Designing a minibinder against a DUF2087 domain-containing protein

The starting design was a 67-residue minibinder that laid two helices across a largely helical face of its target, a DUF2087 domain-containing protein from Actinomycetes. All structures and changes in binding described here were computed, not measured.

Target sequence: MEQDDSASADGTPADGQRPADWRPVVAALANRDARAVWAQLIADGAPASEMSPARQRRALALLESVGLVRRADGVHEPVDTAFRELLATSASLQPRRTGVERFLRPDGRIDRFPAAADDRAALLAHIGDRVLADGETVTERELTERLTRFGDDPVTLRRYLVDAGILVRTRSGSEYARADVPADS

Starting design: MESREERAQRRLREIYEQAVEVAREGGNKELEKALLEYMLLIAEDLAERGMPAFYELAEEIREELRR

This is the structural model for those sequences.
Amino acid sequence: MEQDDSASADGTPADGQRPADWRPVVAALANRDARAVWAQLIADGAPASEMSPARQRRALALLESVGLVRRADGVHEPVDTAFRELLATSASLQPRRTGVERFLRPDGRIDRFPAAADDRAALLAHIGDRVLADGETVTERELTERLTRFGDDPVTLRRYLVDAGILVRTRSGSEYARADVPADS
Amino acid sequence: MESREERAQRRLREIYEQAVEVAREGGNKELEKALLEYMLLIAEDLAERGMPAFYELAEEIREELRR
């Protein structure tokens, strides 16, 4: 049974310390006054002056409440890193998904195939370690059957493992094995 | 020296790029679309305020929304 290392990410938000939620930020930007005030701050560094003081105060309060605006020394300014700060807060409230776990479902199947070469290599190495033991040789059929545990397209995955040098095809071309350890020379 | 328009464009572009990156990392297409739509409205507002560089940013965002 696959163990979930992220007990704090069991889907139950903690009381008073909910995970960072994008919905309040999106709701704030849906507010026309808030958008107008935020645009003015980005452009001039000062709140919109054509809006009534009450509307302006409410728009600024909303923007501050969701982290889009900060007040420092009596001056309101946009938070240029607001979305990175929301991401960082969300990550600290949820278990950190590092390495290949970012690309896997809890059951170990591939959720998405990474675009970055280093991430692809790490994912393929992870799969190779679990599909074949060192010194084990299997037929193409058996390898393909084992690879179905990781996704719906085991033939393509097998090709990727060979192309990446994780698995090798034997001289006969009918069997597969783990690639030798790089330091065997 | 950075002009007022250049500073405003840099700020909004940085914010826009962060928002897209975060939404895509989370795999939340609804969030991505909503954020892009609001960033478009802001870029259009800034362009209408006499900052024509924001017309270019607005078109870039429209193109992204078509994907």
């Amino acid at each position: 049974m696959e163990q979930d290392d992220s007990a704090s990410a069991d889907g139950t938000p903690a009381d008073g310390q909910r995970p960072a939620d994008w919905r309040p930020v999106v709701a704030a930007l849906a507010n026309r006054d808030a958008r107008a005030v935020w645009a003015q701050l980005i452009a001039d560094g000062a709140p919109a002056s054509e809006m009534s003081p009450a509307r302006q105060r409410r728009a600024l309060a909303l923007l501050e409440s969701v982290g889009l605006v900060r007040r420092a020394d009596g001056v309101h300014e946009p938070v240029d890193t607001a979305f990175r700060e929301l991401l960082a807060t969300s990550a600290s409230l949820q278990p950190r998904r590092t390495g290949v776990e970012r690309f896997l479902r809890p059951d170990g199947r591939i959720d998405r195939f990474p675009a970055a070469a280093d991430d692809r290599a790490a994912l393929l190495a992870h799969i190779g370690d679990r599909v074949l033991a060192d010194g084990e040789t299997v037929t193409e059929r058996e390898l393909t059957e084992r690879l179905t545990r990781f996704g719906d397209d085991p033939v393509t995955l097998r090709r990727y493992l060979v192309d990446a040098g994780i698995l090798v095809r034997t001289r006969s071309g009918s069997e597969y094995a783990r690639a030798d350890v790089p330091a065997d020379s | 020296m950075e002009s007022r328009e250049e500073r405003a464009q840099r700020r909004l572009r940085e914010i826009y790029e962060q928002a897209v990156e975060v939404a895509r990392e989370g795999g939340n297409k609804e969030l991505e679309k909503a954020l892009l739509e609001y960033m478009l409205l802001i870029a259009e507002d800034l362009a209408e305020r006499g900052m024509p560089a924001f017309y270019e940013l607005a078109e870039e965002i429209r193109e992204e929304l078509r994907r």

From the binder's first helix, Ile15, Ala19 and Val22 gathered around target Phe83, while Arg11 and Gln18 engaged the neighboring loop. The second helix ran from target Trp22 past Arg35 and Trp38 to Ala43. Each trial mutated the best design so far, and only improvements were carried forward.

Trial 1 combined R11K and L35Y. Binder Arg11 had touched target Pro78 and formed a salt bridge with Asp80, while binder Leu35 lay against target Val26 and Phe83. The pair was predicted to be strongly deleterious. No reliable bound arrangement emerged, so there were no contacts to explain the result.

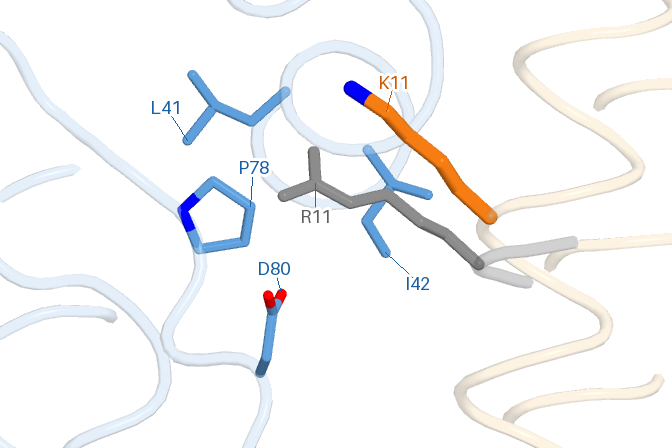
R11K near target Pro78 and Asp80, with the old side chain gray, the new one orange and target residues blue. Here and below, any dashes link polar atoms that lie close in one sampled model; some don't hold up in repeat predictions, and the text doesn't count them.

Trial 2 made I15L and G26L in the first helix. Ile15 had contacted target Trp38, Asp80 and Phe83, whereas Gly26 had no lasting partner. The result was computed to be favorable, and both mutations were kept. Leu15 added target Ile42 to the old contacts, and Leu26 reached target Leu87. Either could have helped by burying more nonpolar surface.

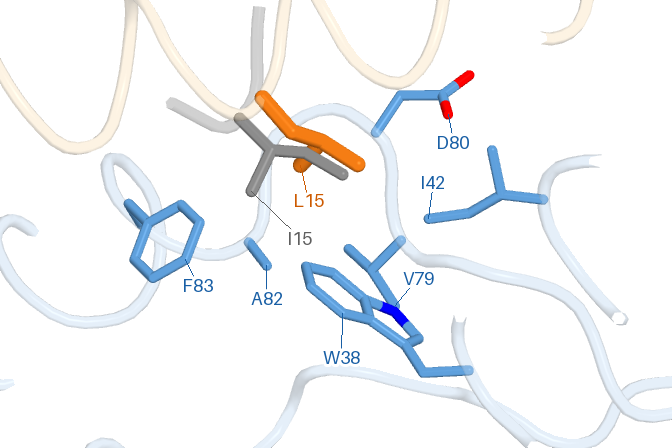
I15L among target Trp38, Ile42, Asp80 and Phe83.

Trial 3 brought M39F, L46I and R49K to the second helix. Met39 had rested on target Trp38 and Phe83, Leu46 on target Ala39, and Arg49 only grazed the target. Predicted to be beneficial, the set was carried forward. Phe39 met the same aromatic pair, Ile46 added target Ala43, and Lys49 remained peripheral. Ring packing and a closer fit over the small alanines were both plausible contributors.

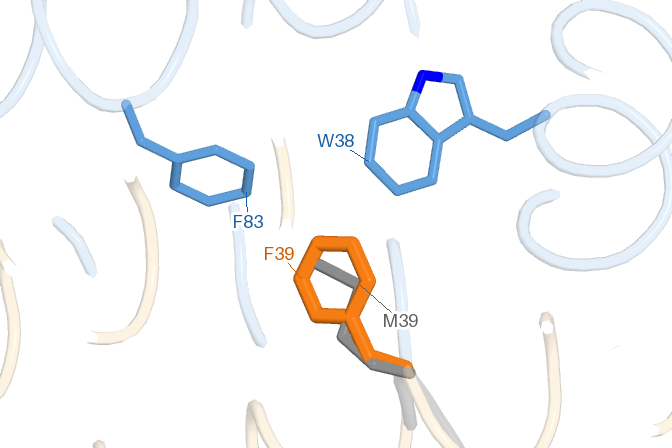
M39F beside target Trp38 and Phe83.

Trial 4 paired A19V with Y38D. Ala19 had touched target Phe83, and Tyr38 had covered target Leu29, Ala30 and Arg35. This was computed to be highly unfavorable. Val19 still met Phe83, while Asp38 formed a salt bridge with Arg35 but lost Ala30. The ion pair may not have repaid the cost of placing a charge against nonpolar surface, and valine may have crowded its site.

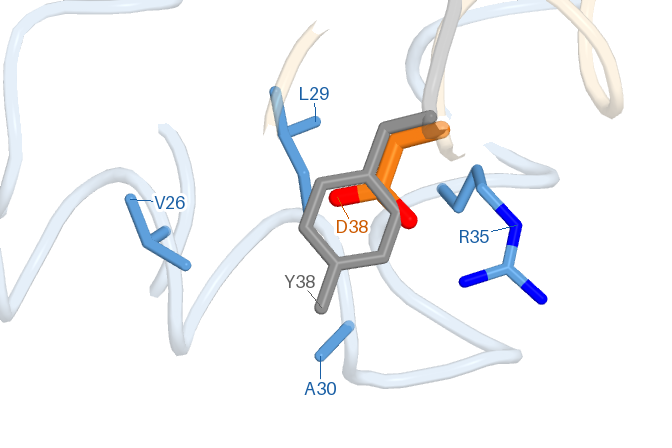
Y38D near target Leu29, Ala30 and Arg35, with the old binder laid onto the new pose.

Trial 5 introduced L12A and V22L in the first helix, where Leu12 had contacted target Ile42, and Val22 target Phe83 and Leu87. The mutations were predicted to be beneficial and joined the best design so far. Ala12 only brushed target Ile42, which binder Ile46 now contacted, and Leu22 exchanged Phe83 for target Leu86. Leucine's longer reach probably suited the two target leucines, although neither mutation was tested alone.

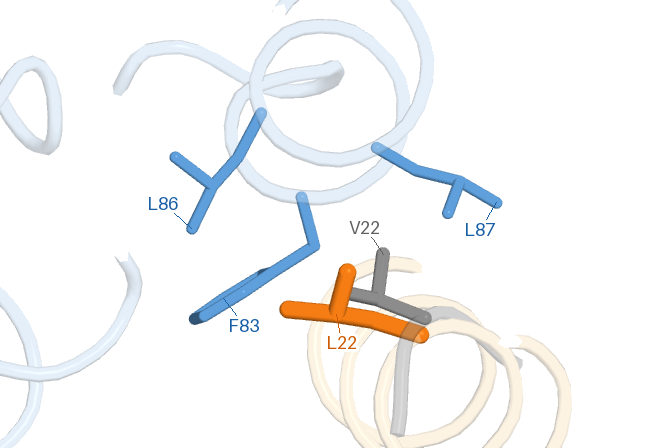
V22L beside target Phe83, Leu86 and Leu87.

Trial 6 tested L22Y and E30Q. Leu22 had lain against target Leu86 and Leu87, while Glu30 made no regular contact. The prediction was neutral, so the pair was not adopted. Tyr22 added target Trp22 and Phe83, and Gln30 stayed off the interface. The site apparently had room for a ring without rewarding it.

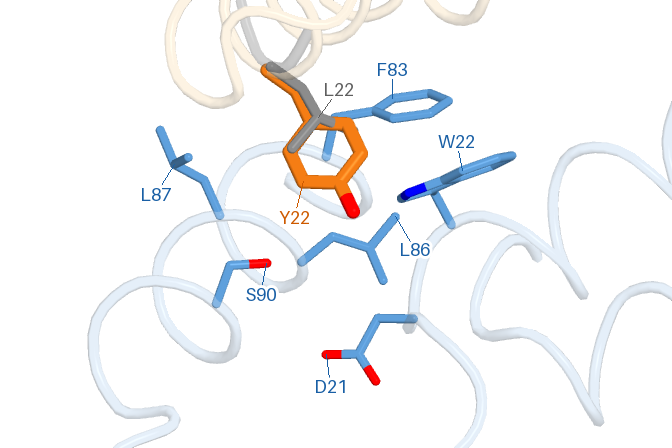
L22Y among target Trp22, Phe83, Leu86 and Leu87.

Trial 7 combined R4I, E25A and Y38I. Arg4 had hydrogen-bonded to the backbone of target Asp44, Glu25 touched target Leu87, and Tyr38 spanned target Leu29, Ala30 and Arg35. Together they were predicted to be neutral. Ile4 scarcely reached the target, Ala25 retained Leu87, and Ile38 held only Leu29. The Arg4 bond seemed dispensable, and a smaller nonpolar residue seemed adequate at binder position 38.

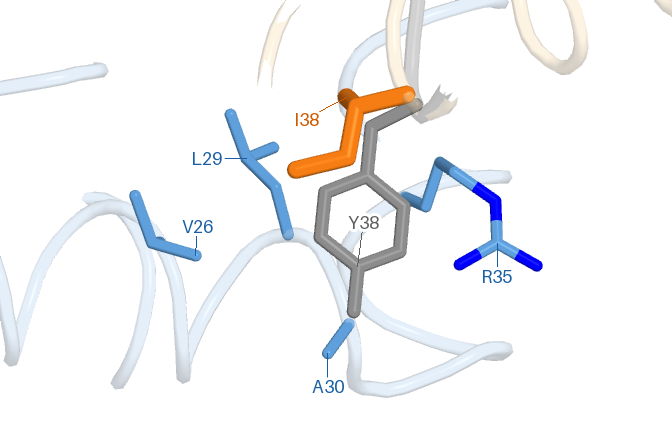
Y38I near target Val26, Leu29, Ala30 and Arg35.

Trial 8 made N28W and I46L. Asn28, in the binder's connecting loop, had skimmed target Trp22, and Ile46 had covered target Ala39, Ile42 and Ala43. The change was computed to be unfavorable. Trp28 settled against Trp22, but Leu46 kept only Ala39, suggesting that isoleucine's branching near the backbone fitted this patch better.

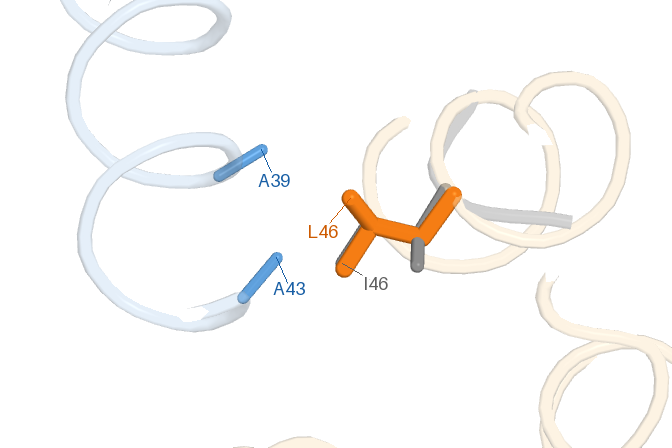
I46L beside target Ala39 and Ala43, with the old binder overlaid on the new pose.

Trial 9 introduced Q18N, A19L and E21M. Gln18 had hydrogen-bonded to the backbone of target Asp80, Phe83 and Arg84, Ala19 touched Phe83, and Glu21 had no stable partner. These mutations were predicted to be deleterious. Met21 reached target Leu87, but Asn18, probably too short, lost the hydrogen bonds. Leu19 stayed on target Phe83 while binder Phe39 lost it, perhaps through crowding.

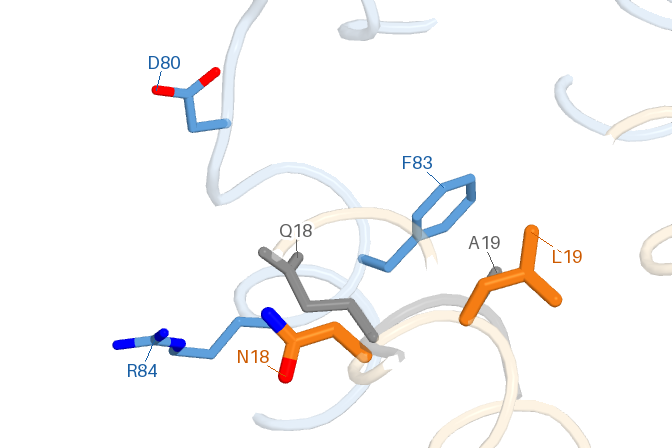
Q18N and A19L near target Asp80, Phe83 and Arg84, with the old binder overlaid on the new pose.

Trial 10 paired I42D with I46W. Binder Ile42 had nestled against target Arg35, Trp38 and Ala39, and Ile46 against target Ala39, Ile42 and Ala43. The computed effect was strongly unfavorable. Asp42 had only a salt bridge to Arg35, while Trp46 hydrogen-bonded to the Ala39 backbone but lost Ala43. Binder Leu15 also left target Trp38. The new polar bonds probably could not replace the lost hydrophobic packing.

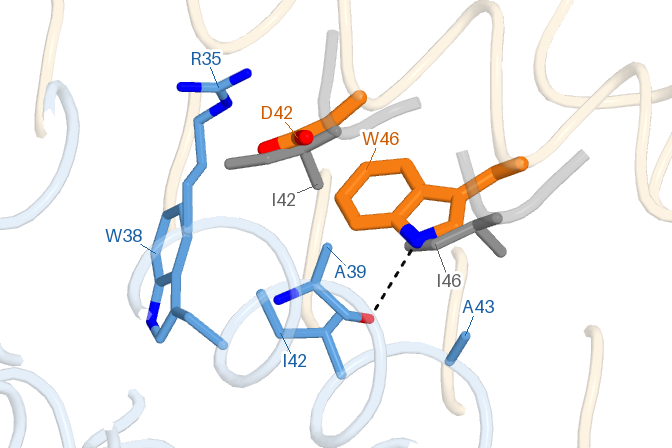
I42D and I46W against target Arg35, Trp38, Ala39, Ile42 and Ala43.

Trial 11 tested R11Q, Q18E and L41F. Arg11 had paired with target Asp80, Gln18 had bonded to the nearby target backbone, and Leu41 touched target Arg35. This combination was predicted to be neutral. Gln11 hydrogen-bonded to Asp80, Glu18 traded its backbone bonds for a salt bridge with target Arg84, and Phe41 added target Arg32 and Ala36. Gains and losses may have cancelled.

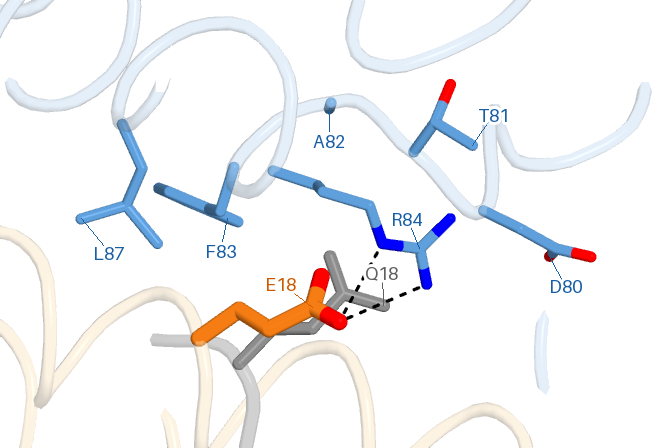
Q18E near target Asp80, Phe83 and Arg84.

Trial 12 made L26F and I46G. Leu26 had by now only grazed target Trp22, whereas Ile46 sat on target Ala39, Ile42 and Ala43. The predicted effect was deleterious. Phe26 contacted target Trp22 and Ser90, but Gly46 held nothing. Removing that side chain likely uncovered the nonpolar patch, and glycine may also have weakened the helix.

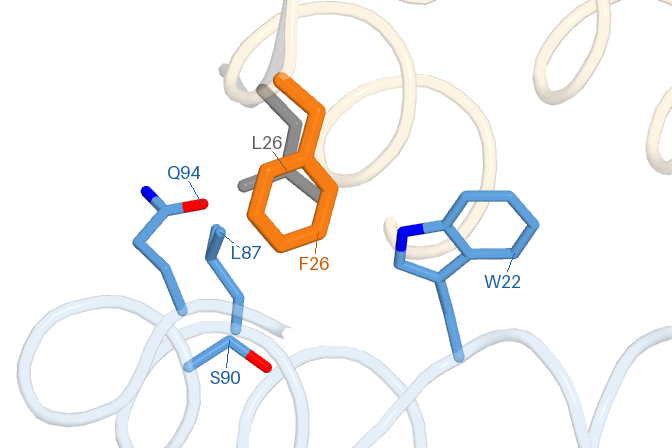
L26F near target Trp22, Leu87 and Ser90.

Trial 13 combined R4P with Y38I, replacing the arginine bonded to target Asp44 and the tyrosine over target Leu29, Ala30 and Arg35. The pair was computed to be neutral. Pro4 made no lasting contact, and Ile38 lay on target Val26 and Leu29. As in trial 7, neither original side chain appeared essential.

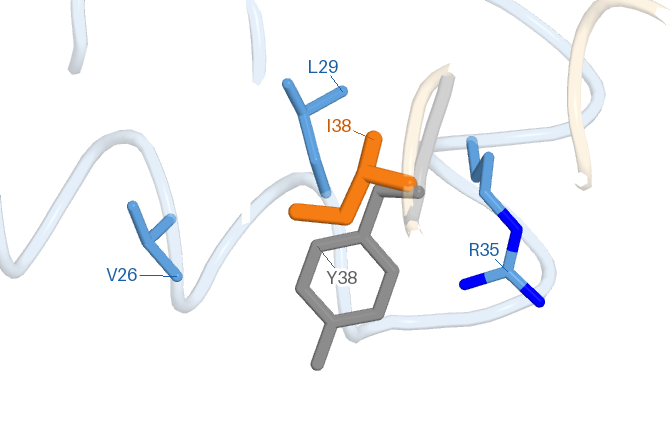
Y38I near target Val26, Leu29 and Arg35, with the old binder overlaid on the new pose.

Trial 14 introduced R4F, I42W and M51V. Arg4 had met target Asp44, binder Ile42 lay on target Arg35, Trp38 and Ala39, and the loop residue Met51 touched target Ala43. The set was computed to be unfavorable. Phe4 and Val51 contacted Ala43, and Trp42 added target Ile42, but binder Ala8, Arg11 and Leu15 each lost some packing. The bulky indole may have displaced the first helix.

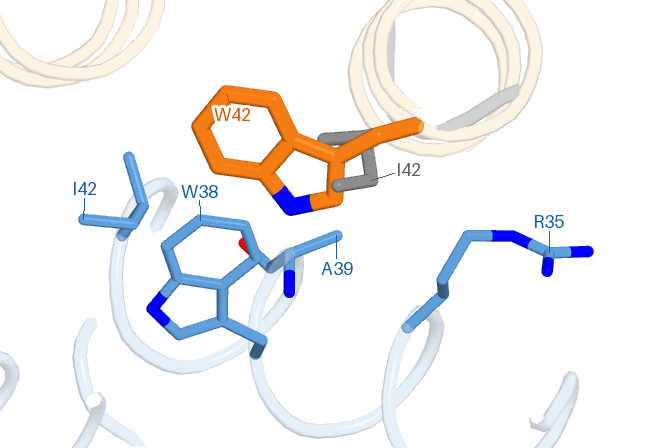
I42W against target Arg35, Trp38, Ala39 and Ile42, with the old binder overlaid on the new pose.

Trial 15 paired L31Y with F39M. Leu31 had touched target Trp22, and Phe39 had bridged target Trp38 and Phe83. They were predicted to be deleterious. Tyr31 added target Val26, while Met39 held only Trp38. Phenylalanine may have spanned the aromatic pair more reliably, though methionine had reached both in the starting design, and the tyrosine could also have been responsible.

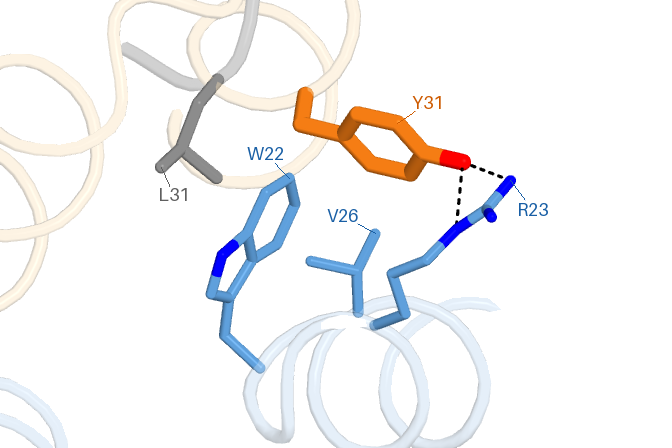
L31Y near target Trp22, Arg23 and Val26.

Trial 16 tested A19L and L35V. Ala19 had rested on target Phe83, and Leu35 lightly brushed target Val26, Leu29 and Phe83. The outcome was computed to be unfavorable. Val35 only grazed Val26, and Leu19 touched Phe83 while binder Phe39 again lost it. This echo of trial 9 suggested that a larger residue at position 19 competed with Phe39 for space.

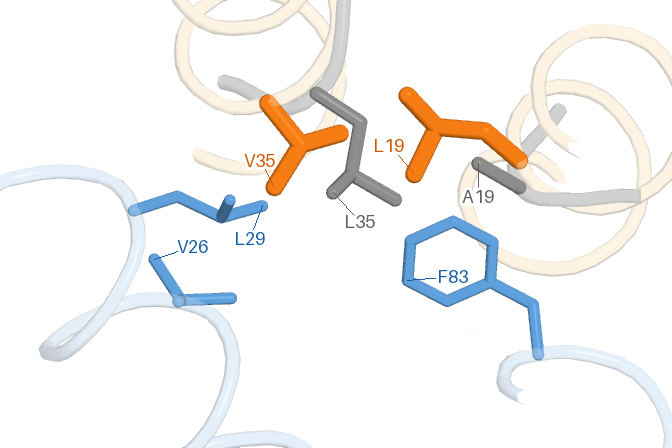
A19L and L35V near target Val26, Leu29 and Phe83.

Trial 17 made R11H and L15M. Arg11 had contacted target Ile42, Pro78 and Asp80, and Leu15 target Trp38, Ile42, Asp80 and Phe83. A deleterious effect was predicted. His11 touched only Asp80, without a salt bridge, and Met15 lost Phe83, as did the backbone bond from binder Gln18. Short, mostly uncharged histidine probably anchored the loop poorly, though the lost packing may have mattered as much.

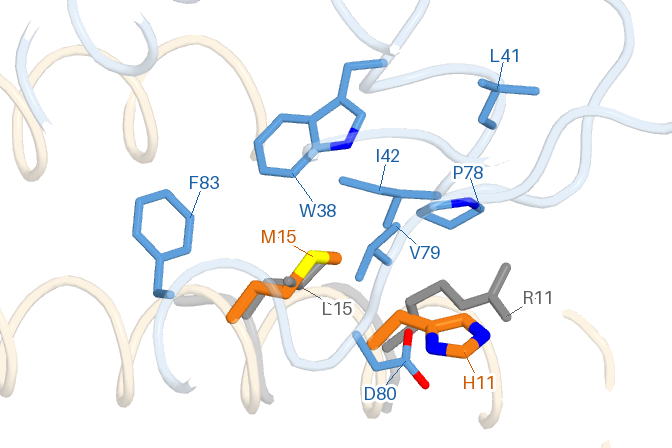
R11H and L15M among target Trp38, Ile42, Pro78, Asp80 and Phe83.

Trial 18 combined R4W, L26Y and L41V. Arg4 had bonded to target Asp44, Leu26 skimmed target Trp22, and Leu41 leaned on target Arg35. These were computed to be unfavorable. Trp4 touched Asp44 without the bond, and Tyr26 met Trp22 and hydrogen-bonded to target Ser90. Val41 hardly reached Arg35 and binder Ile46 lost target Ile42, so looser second-helix packing may have outweighed the gains.

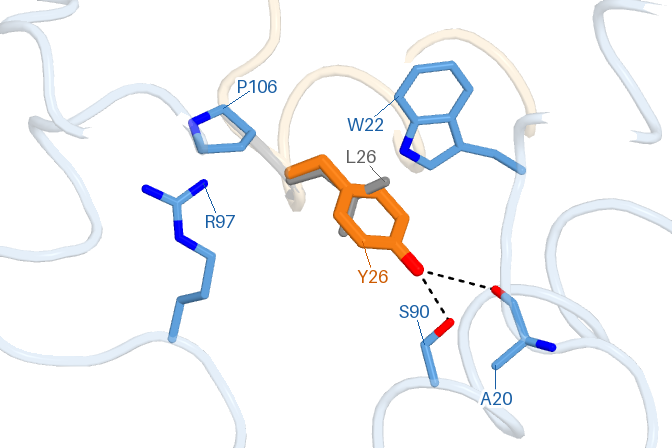
L26Y near target Trp22 and Ser90, with the old binder overlaid on the new pose.

The best design overall came from trial 5 and carried L12A, I15L, V22L, G26L, M39F, L46I and R49K. Together these were predicted to be strongly beneficial relative to the start, and the interface was modelled with confidence.

Final design: MESREERAQRRARELYEQAVELARELGNKELEKALLEYFLLIAEDIAEKGMPAFYELAEEIREELRR

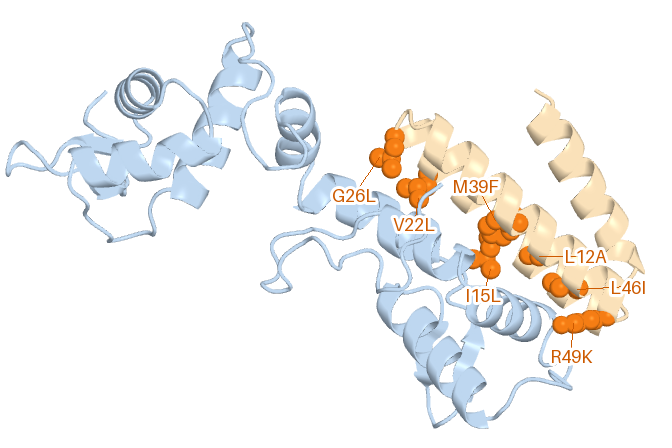
The final complex, with the target pale blue, the binder pale orange and side chains that differ from the start as orange spheres.

The predictions favored a closely fitted hydrophobic surface over target Trp38, Ile42 and Phe83, although grouped mutations left each position's role an inference. On the binder, this meant leucine at 15, a small alanine at 19, phenylalanine at 39 and isoleucines at 42 and 46. Leucine or tyrosine served at 22, and tyrosine or isoleucine at 38. Binder positions 11 and 18 suited polar side chains long enough to bond with target Asp80 and Arg84, while position 4 tolerated very different residues.

The predictions argued against aspartate at binder positions 38 and 42, extra bulk at 19 and 42, and replacing isoleucine at 46. Designs that gained a salt bridge or a peripheral aromatic contact while giving up central packing generally fared worse.